User: A phenylalanine lies amid the helices of this site, with arginines and tyrosines nearby. The target is an RNA polymerase sigma-70 region 2 domain-containing protein from Bacteroidales.

Target sequence: MNSESDIRNFNNLFNEYYSRFVRFAMGYLKDRPVAEDFVSEAFTLYWENRENLLPNTNAPAYILTIVKNKCINHLHHEQIRLRTEKPISAITFII

Starting nanobody: QVQLVESGGGLVQAGGSLRLSCAASRSDSIIGDMGWYRQAPGKQRELVADIGYDGSTNYADSVKGRFTIARDNAKNTAYLQMNSLKPEDTAVYYCNARDILSPKEQLWGQGTQVTVSS

Structure prediction before any mutation:
């Protein structure tokens, strides 16, 4: 059930933190649309899971942790896609 | 409990280079702005360089063109590349970090000595 209090609290969180969290995500990413998507997804995950959180949960910290994890996972996937193996020259030196 | 771990200090001749590193003790920590300060004997601690979590940088005039700050947000680590070192750069260098959600909350490293001999 979505109470008016729940919606008001969510809007307050969004208005207070959205831009700051996008700026944080831009510290990992160079693609602003991707950064904005990750932050929006983090707020959505918080909203969908809000009734399962402990009563004393720090909502901004929870959301920011989701943003950070998405950013780190994205960087990991980008590195695999761009550089899937060690350089051939490094392998040659091992031999 | 997050701590900052500094490394890379030492003794170097004038004109030489050193690279300082500062890593947060926990990879799950969310670190905001990071920076380097220094304190020479008998002097107040002064800003050397800082870097925002978005990569924006600021330098003291005395180090511009010689020092470069960088960060790797995935590793929660900042680096200070110090080139063309001068005897007046001799100081204890302290890493500083600020919390994103509470920017007044500061963390300080224990310091690393940089000594530049003539």
């Amino acid at each position: 059930m979505n109470s008016e209090s729940d919606i008001r609290n969510f809007n307050n969180l969004f208005n207070e933190y959205y831009s700051r969290f996008v700026r944080f995500a831009m510290g990992y990413l160079k693609d602003r649309p991707v950064a904005e998507d990750f932050v929006s997804e983090a707020f959505t995950l918080y909203w969908e899971n809000r009734e399962n959180l402990l009563p004393n949960t720090n909502a901004p910290a929870y959301i920011l942790t989701i943003v950070k994890n998405k950013c780190i996972n994205h960087l990991h996937h980008e590195q695999i896609r761009l550089r899937t193996e060690k350089p051939i020259s490094a392998i040659t030196f091992i031999i | 409990q997050v701590q900052l771990v500094e490394s890379g200090g030492g003794l170097v001749q004038a004109g030489g280079s050193l690279r300082l590193s500062c890593a947060a003790s926990r990879s799950d920590s969310i670190i905001g702005d990071m920076g380097w300060y220094r304190q020479a004997p008998g002097k107040q601690r002064e800003l050397v360089a800082d870097i925002g979590y978005d990569g924006s940088t600021n330098y003291a005039d005395s180090v511009k063109g010689r020092f470069t700050i960088a960060r790797d947000n995935a590793k929660n680590t900042a680096y200070l590349q110090m080139n063309s070192l001068k005897p007046e750069d001799t100081a204890v260098y302290y890493c500083n970090a600020r919390d994103i959600l509470s920017p007044k909350e500061q963390l300080w490293g224990q310091g690393t000595q940089v000594t530049v001999s003539s």

How are mutations judged?

Model: Structures and binding effects alike are computed rather than measured. Numbering is sequential along each chain. Mutated residues belong to the nanobody, their contact partners to the target, and the parent sequence is the best design so far.

User: What's the verdict on Gly32Leu/Ile100Leu? Gly32 in CDR1 has no steady contact, while Ile100 in CDR3 rests against Arg20, Phe24 and Leu64.

Model: Unfavourable, with weaker predicted binding. No reliable pose emerges, and the two mutations' effects can't be separated.

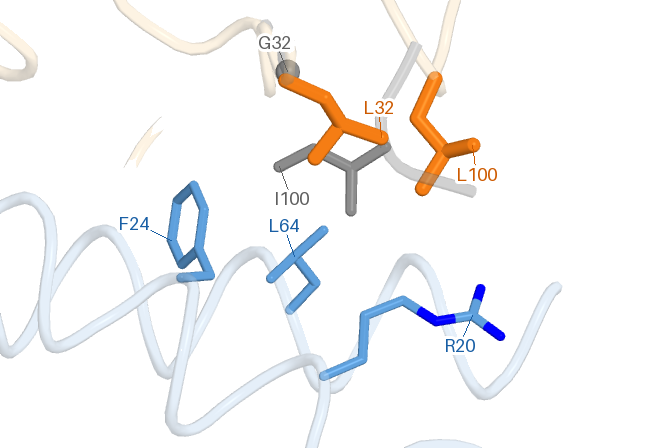
Gly32Leu/Ile100Leu overlaid on the earlier pose near Arg20, Phe24 and Leu64, with old side chains gray, new ones orange and target residues blue. Here and below, any dashes link polar atoms that lie close in one sampled model; a bond that most other predictions lack is treated as absent in the text.

User: Does Ser27Ala/Ser29Arg gain or lose affinity? Both CDR1 serines hydrogen-bond to Lys68 through the backbone.

Model: It gains predicted affinity and becomes the parent sequence. Neither new residue holds a steady contact, though the nanobody's Leu101 trades packing against target Tyr17 for a backbone hydrogen bond. The contacts don't clearly explain the gain.

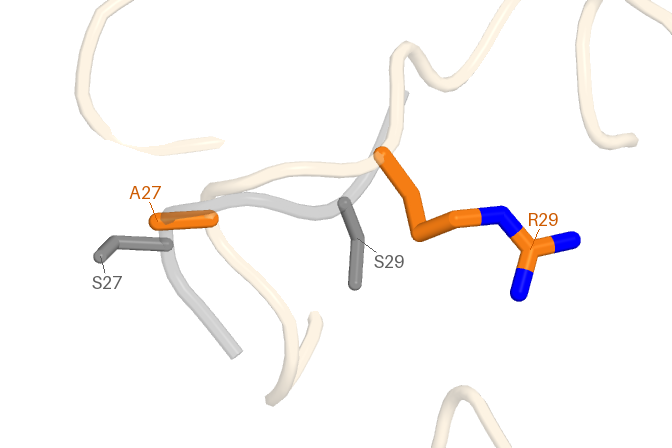
Ser27Ala/Ser29Arg, with the old binder overlaid on the new pose and no target residue close enough to draw.

User: Does Tyr53His/Ser56Arg retain, exceed or fall short of the parent's binding? In CDR2, Tyr53 lies against Phe24, Gly27 and Tyr28, and Ser56 hydrogen-bonds to Arg23.

Model: It falls short in the prediction. His53 keeps those neighbours and adds a hydrogen bond to Phe24's backbone, but Arg56 has no lasting partner. A positive charge near target Arg23 may be unwelcome.

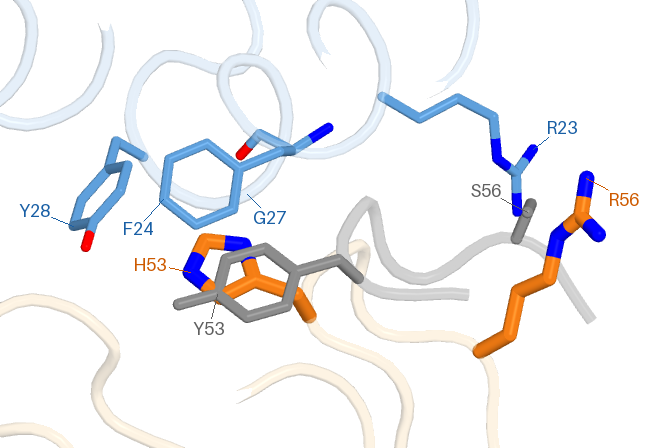
Tyr53His/Ser56Arg beside target Arg23, Phe24, Gly27 and Tyr28.

User: What about Ile30Val/Leu101Asp? Ile30 in CDR1 touches Phe24 and Leu64. Leu101 in CDR3 nestles among Phe21, Pro60, Ala61 and Leu64.

Model: Very unfavourable: predicted binding is much weaker, with no dependable pose. Burying a carboxylate among nonpolar residues is probably costly, though Val30 may contribute.

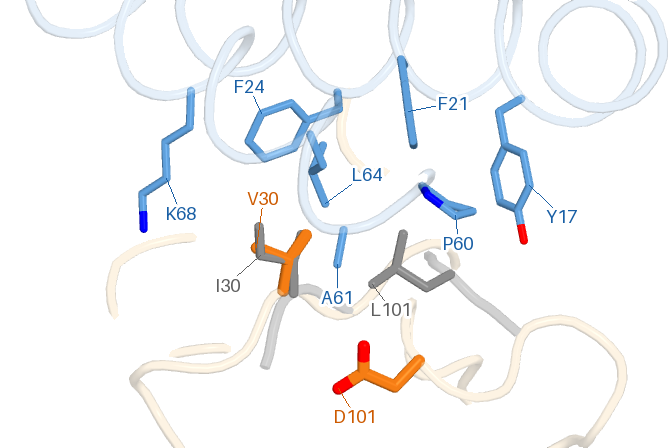
Ile30Val/Leu101Asp overlaid on the earlier pose, near target Phe21, Phe24, Pro60 and Leu64.

User: Does Ile100Ala/Leu101Tyr gain or lose? Ile100 now contacts Arg20 and Phe24, with a backbone hydrogen bond to Arg20, and Leu101 occupies that nonpolar pocket.

Model: It loses heavily in predicted affinity, and its placement is uncertain. Alanine may cover too little of Phe24, while tyrosine may overfill the pocket.

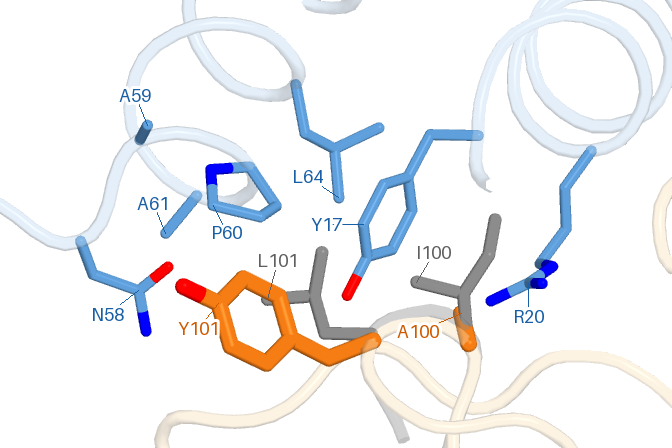
Ile100Ala/Leu101Tyr overlaid on the earlier pose, near target Tyr17, Arg20, Pro60 and Leu64.

User: How does Ser56Lys/Leu101Phe compare? It replaces Arg23's hydrogen-bond partner and the pocket leucine.

Model: It falls far short of the parent's predicted binding, without a convincing pose. Phenylalanine is nonpolar but perhaps too broad, and lysine could repel Arg23.

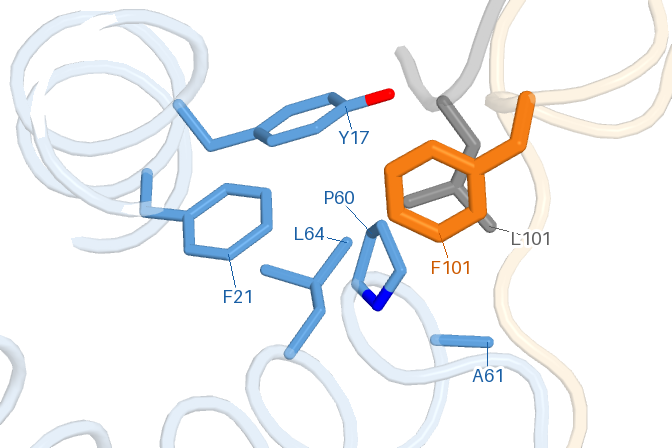
Leu101Phe among target Tyr17, Phe21, Pro60, Ala61 and Leu64.

User: What's the verdict on Asp54Met/Pro103Leu? Asp54 in CDR2 touches Met26 and forms a salt bridge with Arg23. Pro103 in CDR3 leans on Arg20.

Model: Strongly unfavourable for predicted binding, and the pose is unresolved. Losing either the charge pair or proline's restraint on the loop could be responsible.

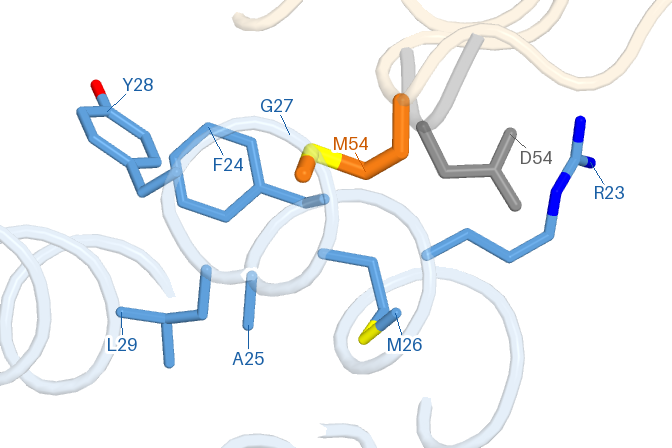
Asp54Met overlaid on the earlier pose, near target Arg23, Phe24 and Met26.

User: Does Ile100Val alone gain or lose, given isoleucine's contacts with Arg20 and Phe24?

Model: It loses a great deal of predicted affinity, leaving no trustworthy pose. Valine is just one carbon smaller, so reach toward Phe24 seems to matter.

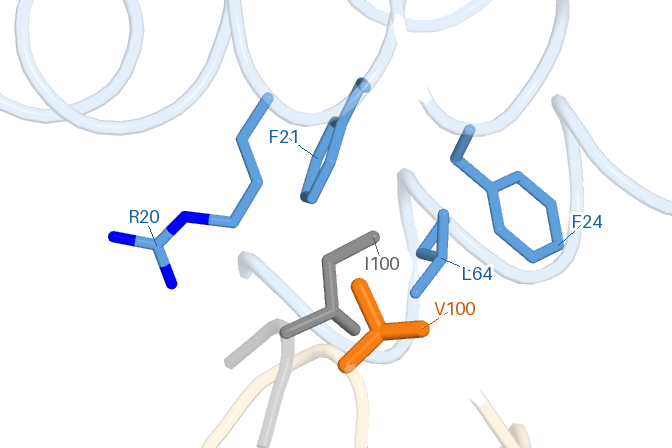
Ile100Val beside target Arg20, Phe21, Phe24 and Leu64.

User: Where does Asp54Trp/Ile100Leu stand? It alters both the Arg23 salt bridge and the packing against Arg20 and Phe24.

Model: Far below the parent in predicted binding, with no settled pose. Tryptophan removes the negative charge and adds bulk, but Leu100 may share the blame.

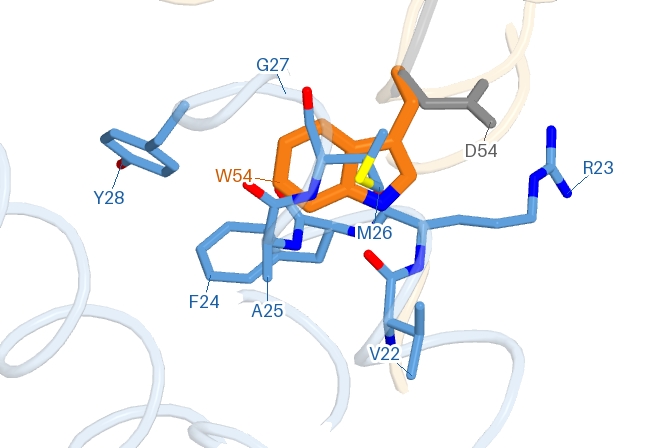
Asp54Trp overlaid on the earlier pose, near target Arg23, Met26 and Gly27.

User: And Asp54Ser/Ile100Leu, which changes those same contacts with a small residue at 54?

Model: Very unfavourable, with much weaker predicted binding and an uncertain pose. Bulk alone can't explain both results, which suggests this parent benefits from the aspartate.

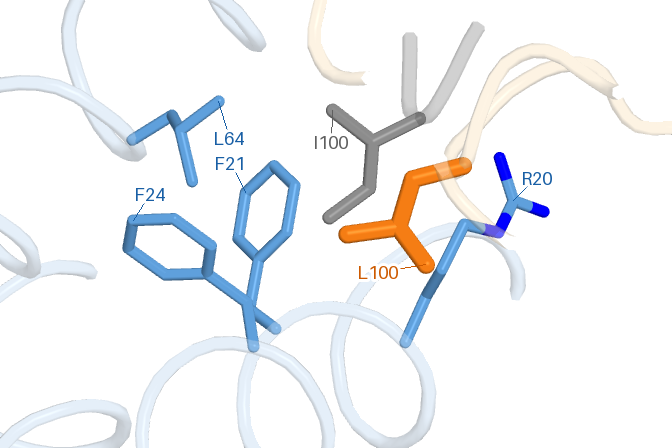
Ile100Leu overlaid on the earlier pose, near target Arg20, Phe21, Phe24 and Leu64.

User: Does Ile30Val by itself gain or lose? Ile30 sits against Phe24 and Leu64.

Model: It loses sharply in the prediction and finds no reliable pose. The shorter side chain probably packs less well. This mutation could also account for the Ile30Val/Leu101Asp loss, so aspartate's own cost is unknown.

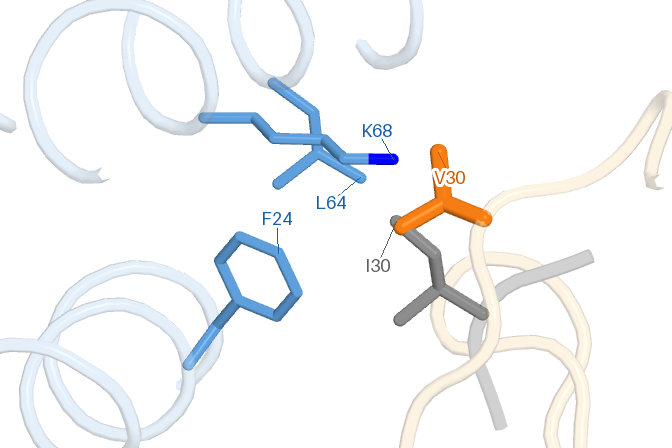
Ile30Val near target Phe24, Leu64 and Lys68.

User: Does Tyr53Val/Leu101Trp match the parent? Tyr53 spans Phe24, Gly27 and Tyr28, and Leu101 fills the pocket by Phe21.

Model: It falls far short in predicted binding, with no credible placement. Valine likely covers less than the ring, and tryptophan may crowd the pocket.

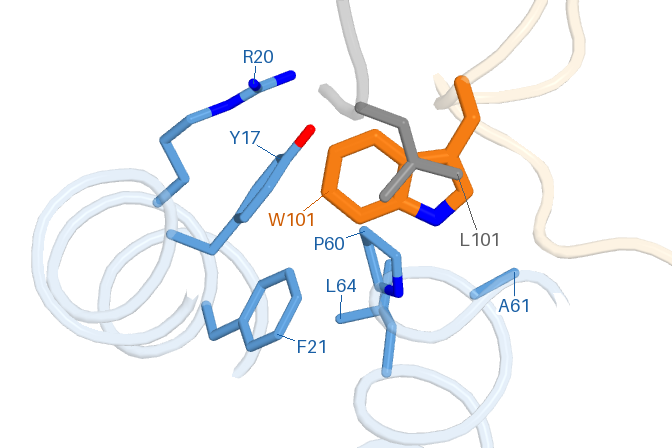
Leu101Trp among target Tyr17, Phe21, Pro60, Ala61 and Leu64.

User: What's the verdict on Ile100Leu alone, at the contact with Arg20 and Phe24?

Model: Unfavourable, with weaker predicted binding and no firm pose. Leucine is the same size but branches farther from the backbone, which may fit this loop poorly. The loss is milder than with either Asp54 mutation added, so those seem to carry their own cost.

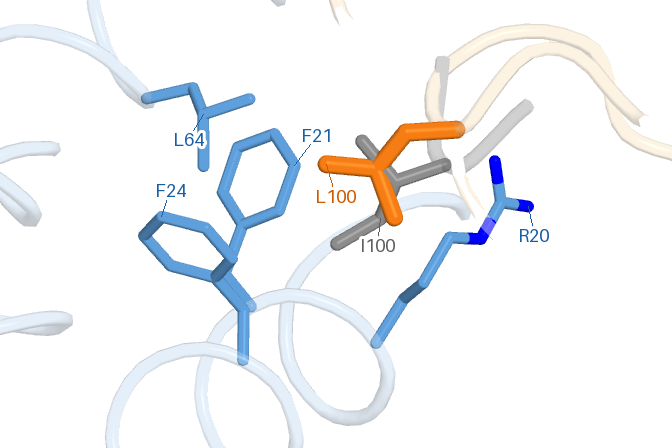
Ile100Leu beside target Arg20, Phe21, Phe24 and Leu64.

User: Does Asp99Pro/Ile100Leu gain or lose? Asp99 in CDR3 has no steady contact, and Ile100 still meets Arg20 and Phe24.

Model: It gains predicted affinity and becomes the parent sequence. Leu100 reaches Phe21 and Leu64 as well as Arg20 and Phe24, while Pro99 has no steady partner. Since leucine alone loses, proline probably shapes the loop to accommodate it, though removing aspartate's charge could also help.

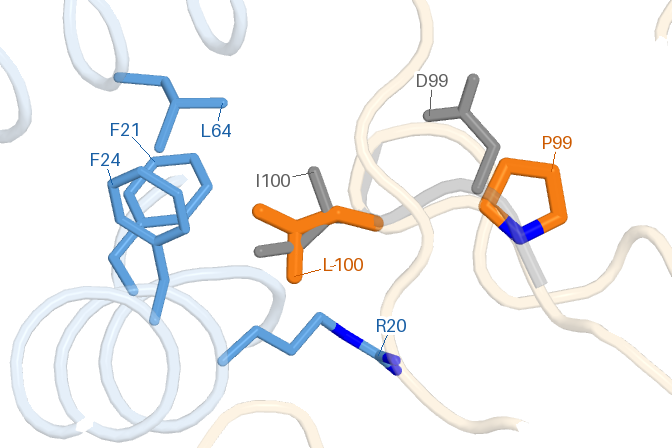
Asp99Pro/Ile100Leu near target Arg20, Phe21, Phe24 and Leu64.

User: How does Ile30Asn/Tyr53Glu compare with that parent? Both old residues touch Phe24, and Tyr53 also covers Gly27.

Model: It falls far short in predicted binding. Asn30 contacts Phe24 and Leu64 and hydrogen-bonds to Lys68, while Glu53 keeps only Phe24. The nanobody's Asp33 and Ser56 lose their bonds to Arg23. Polar groups are probably poor covers for Phe24's ring.

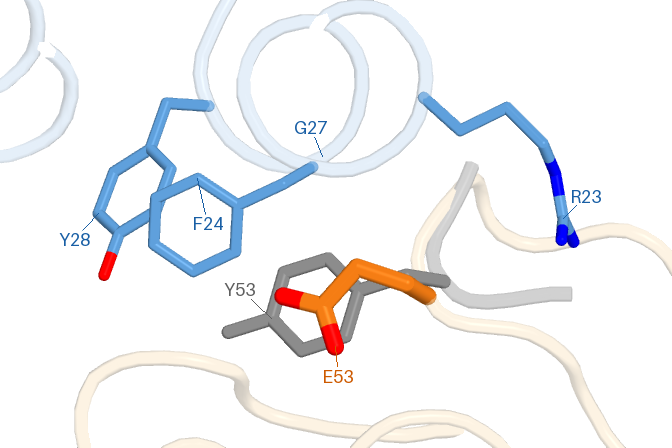
Tyr53Glu near target Arg23, Phe24, Gly27 and Tyr28.

User: What's the verdict on Gly32Leu in this parent, where the glycine has no steady contact?

Model: Strongly favourable: predicted binding improves greatly, and the mutation is kept. Leu32 lies against Arg20 and Arg23, probably using their hydrocarbon stems. Pro99 and Leu100 gain backbone hydrogen bonds to Arg20, and Tyr53 regains Tyr28, although Asp54 and Ser56 let go of Arg23. The earlier Gly32Leu/Ile100Leu variant lacks Pro99 and the mutations at 27 and 29, so context evidently matters.

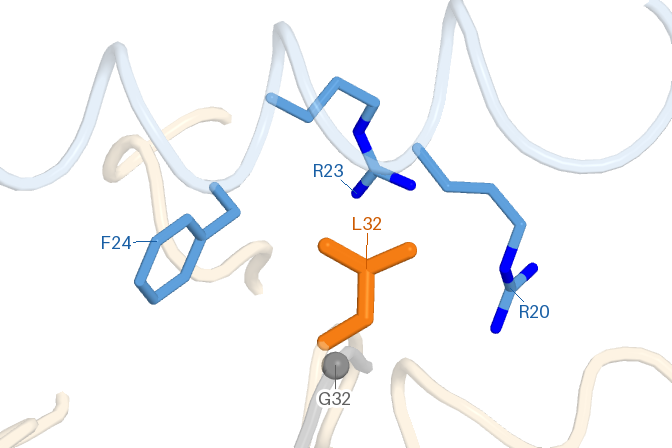
Gly32Leu beside target Arg20, Arg23 and Phe24.

User: Which design is best overall?

Model: Ser27Ala/Ser29Arg/Gly32Leu/Asp99Pro/Ile100Leu, with a confidently modelled interface and far stronger predicted binding than the start.

Final sequence: QVQLVESGGGLVQAGGSLRLSCAASRADRIILDMGWYRQAPGKQRELVADIGYDGSTNYADSVKGRFTIARDNAKNTAYLQMNSLKPEDTAVYYCNARPLLSPKEQLWGQGTQVTVSS

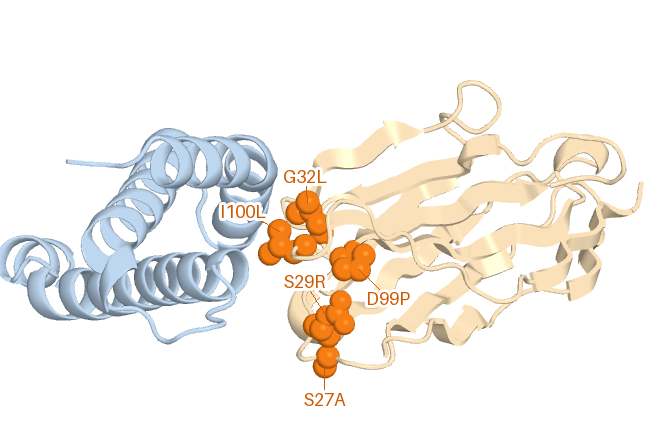
The final complex, target pale blue and binder pale orange, with side chains that differ from the start as orange spheres.

User: What does this target want from a binder?

Model: The predictions favour closely fitted hydrophobic side chains around target Phe24: isoleucine at nanobody position 30, tyrosine at 53, and leucine at 100, provided proline precedes it. Leu101 suits the pocket of target Phe21, Pro60, Ala61 and Leu64, with its backbone bonded to Tyr17.

The target's arginines take both packing and polar contacts. Leu32 covers Arg20 and Arg23, Asp33 pairs with Arg23, and CDR3's backbone bonds to Arg20. Pro103 rests on Glu16, Tyr17 and Arg20.

The predictions argue against shortening 30 or 100 to valine. They also disfavour aromatic or charged residues at 101, polar replacements around Phe24, positive charge at 56 and replacing Asp54, though these appear only in paired mutations, so their individual costs remain uncertain.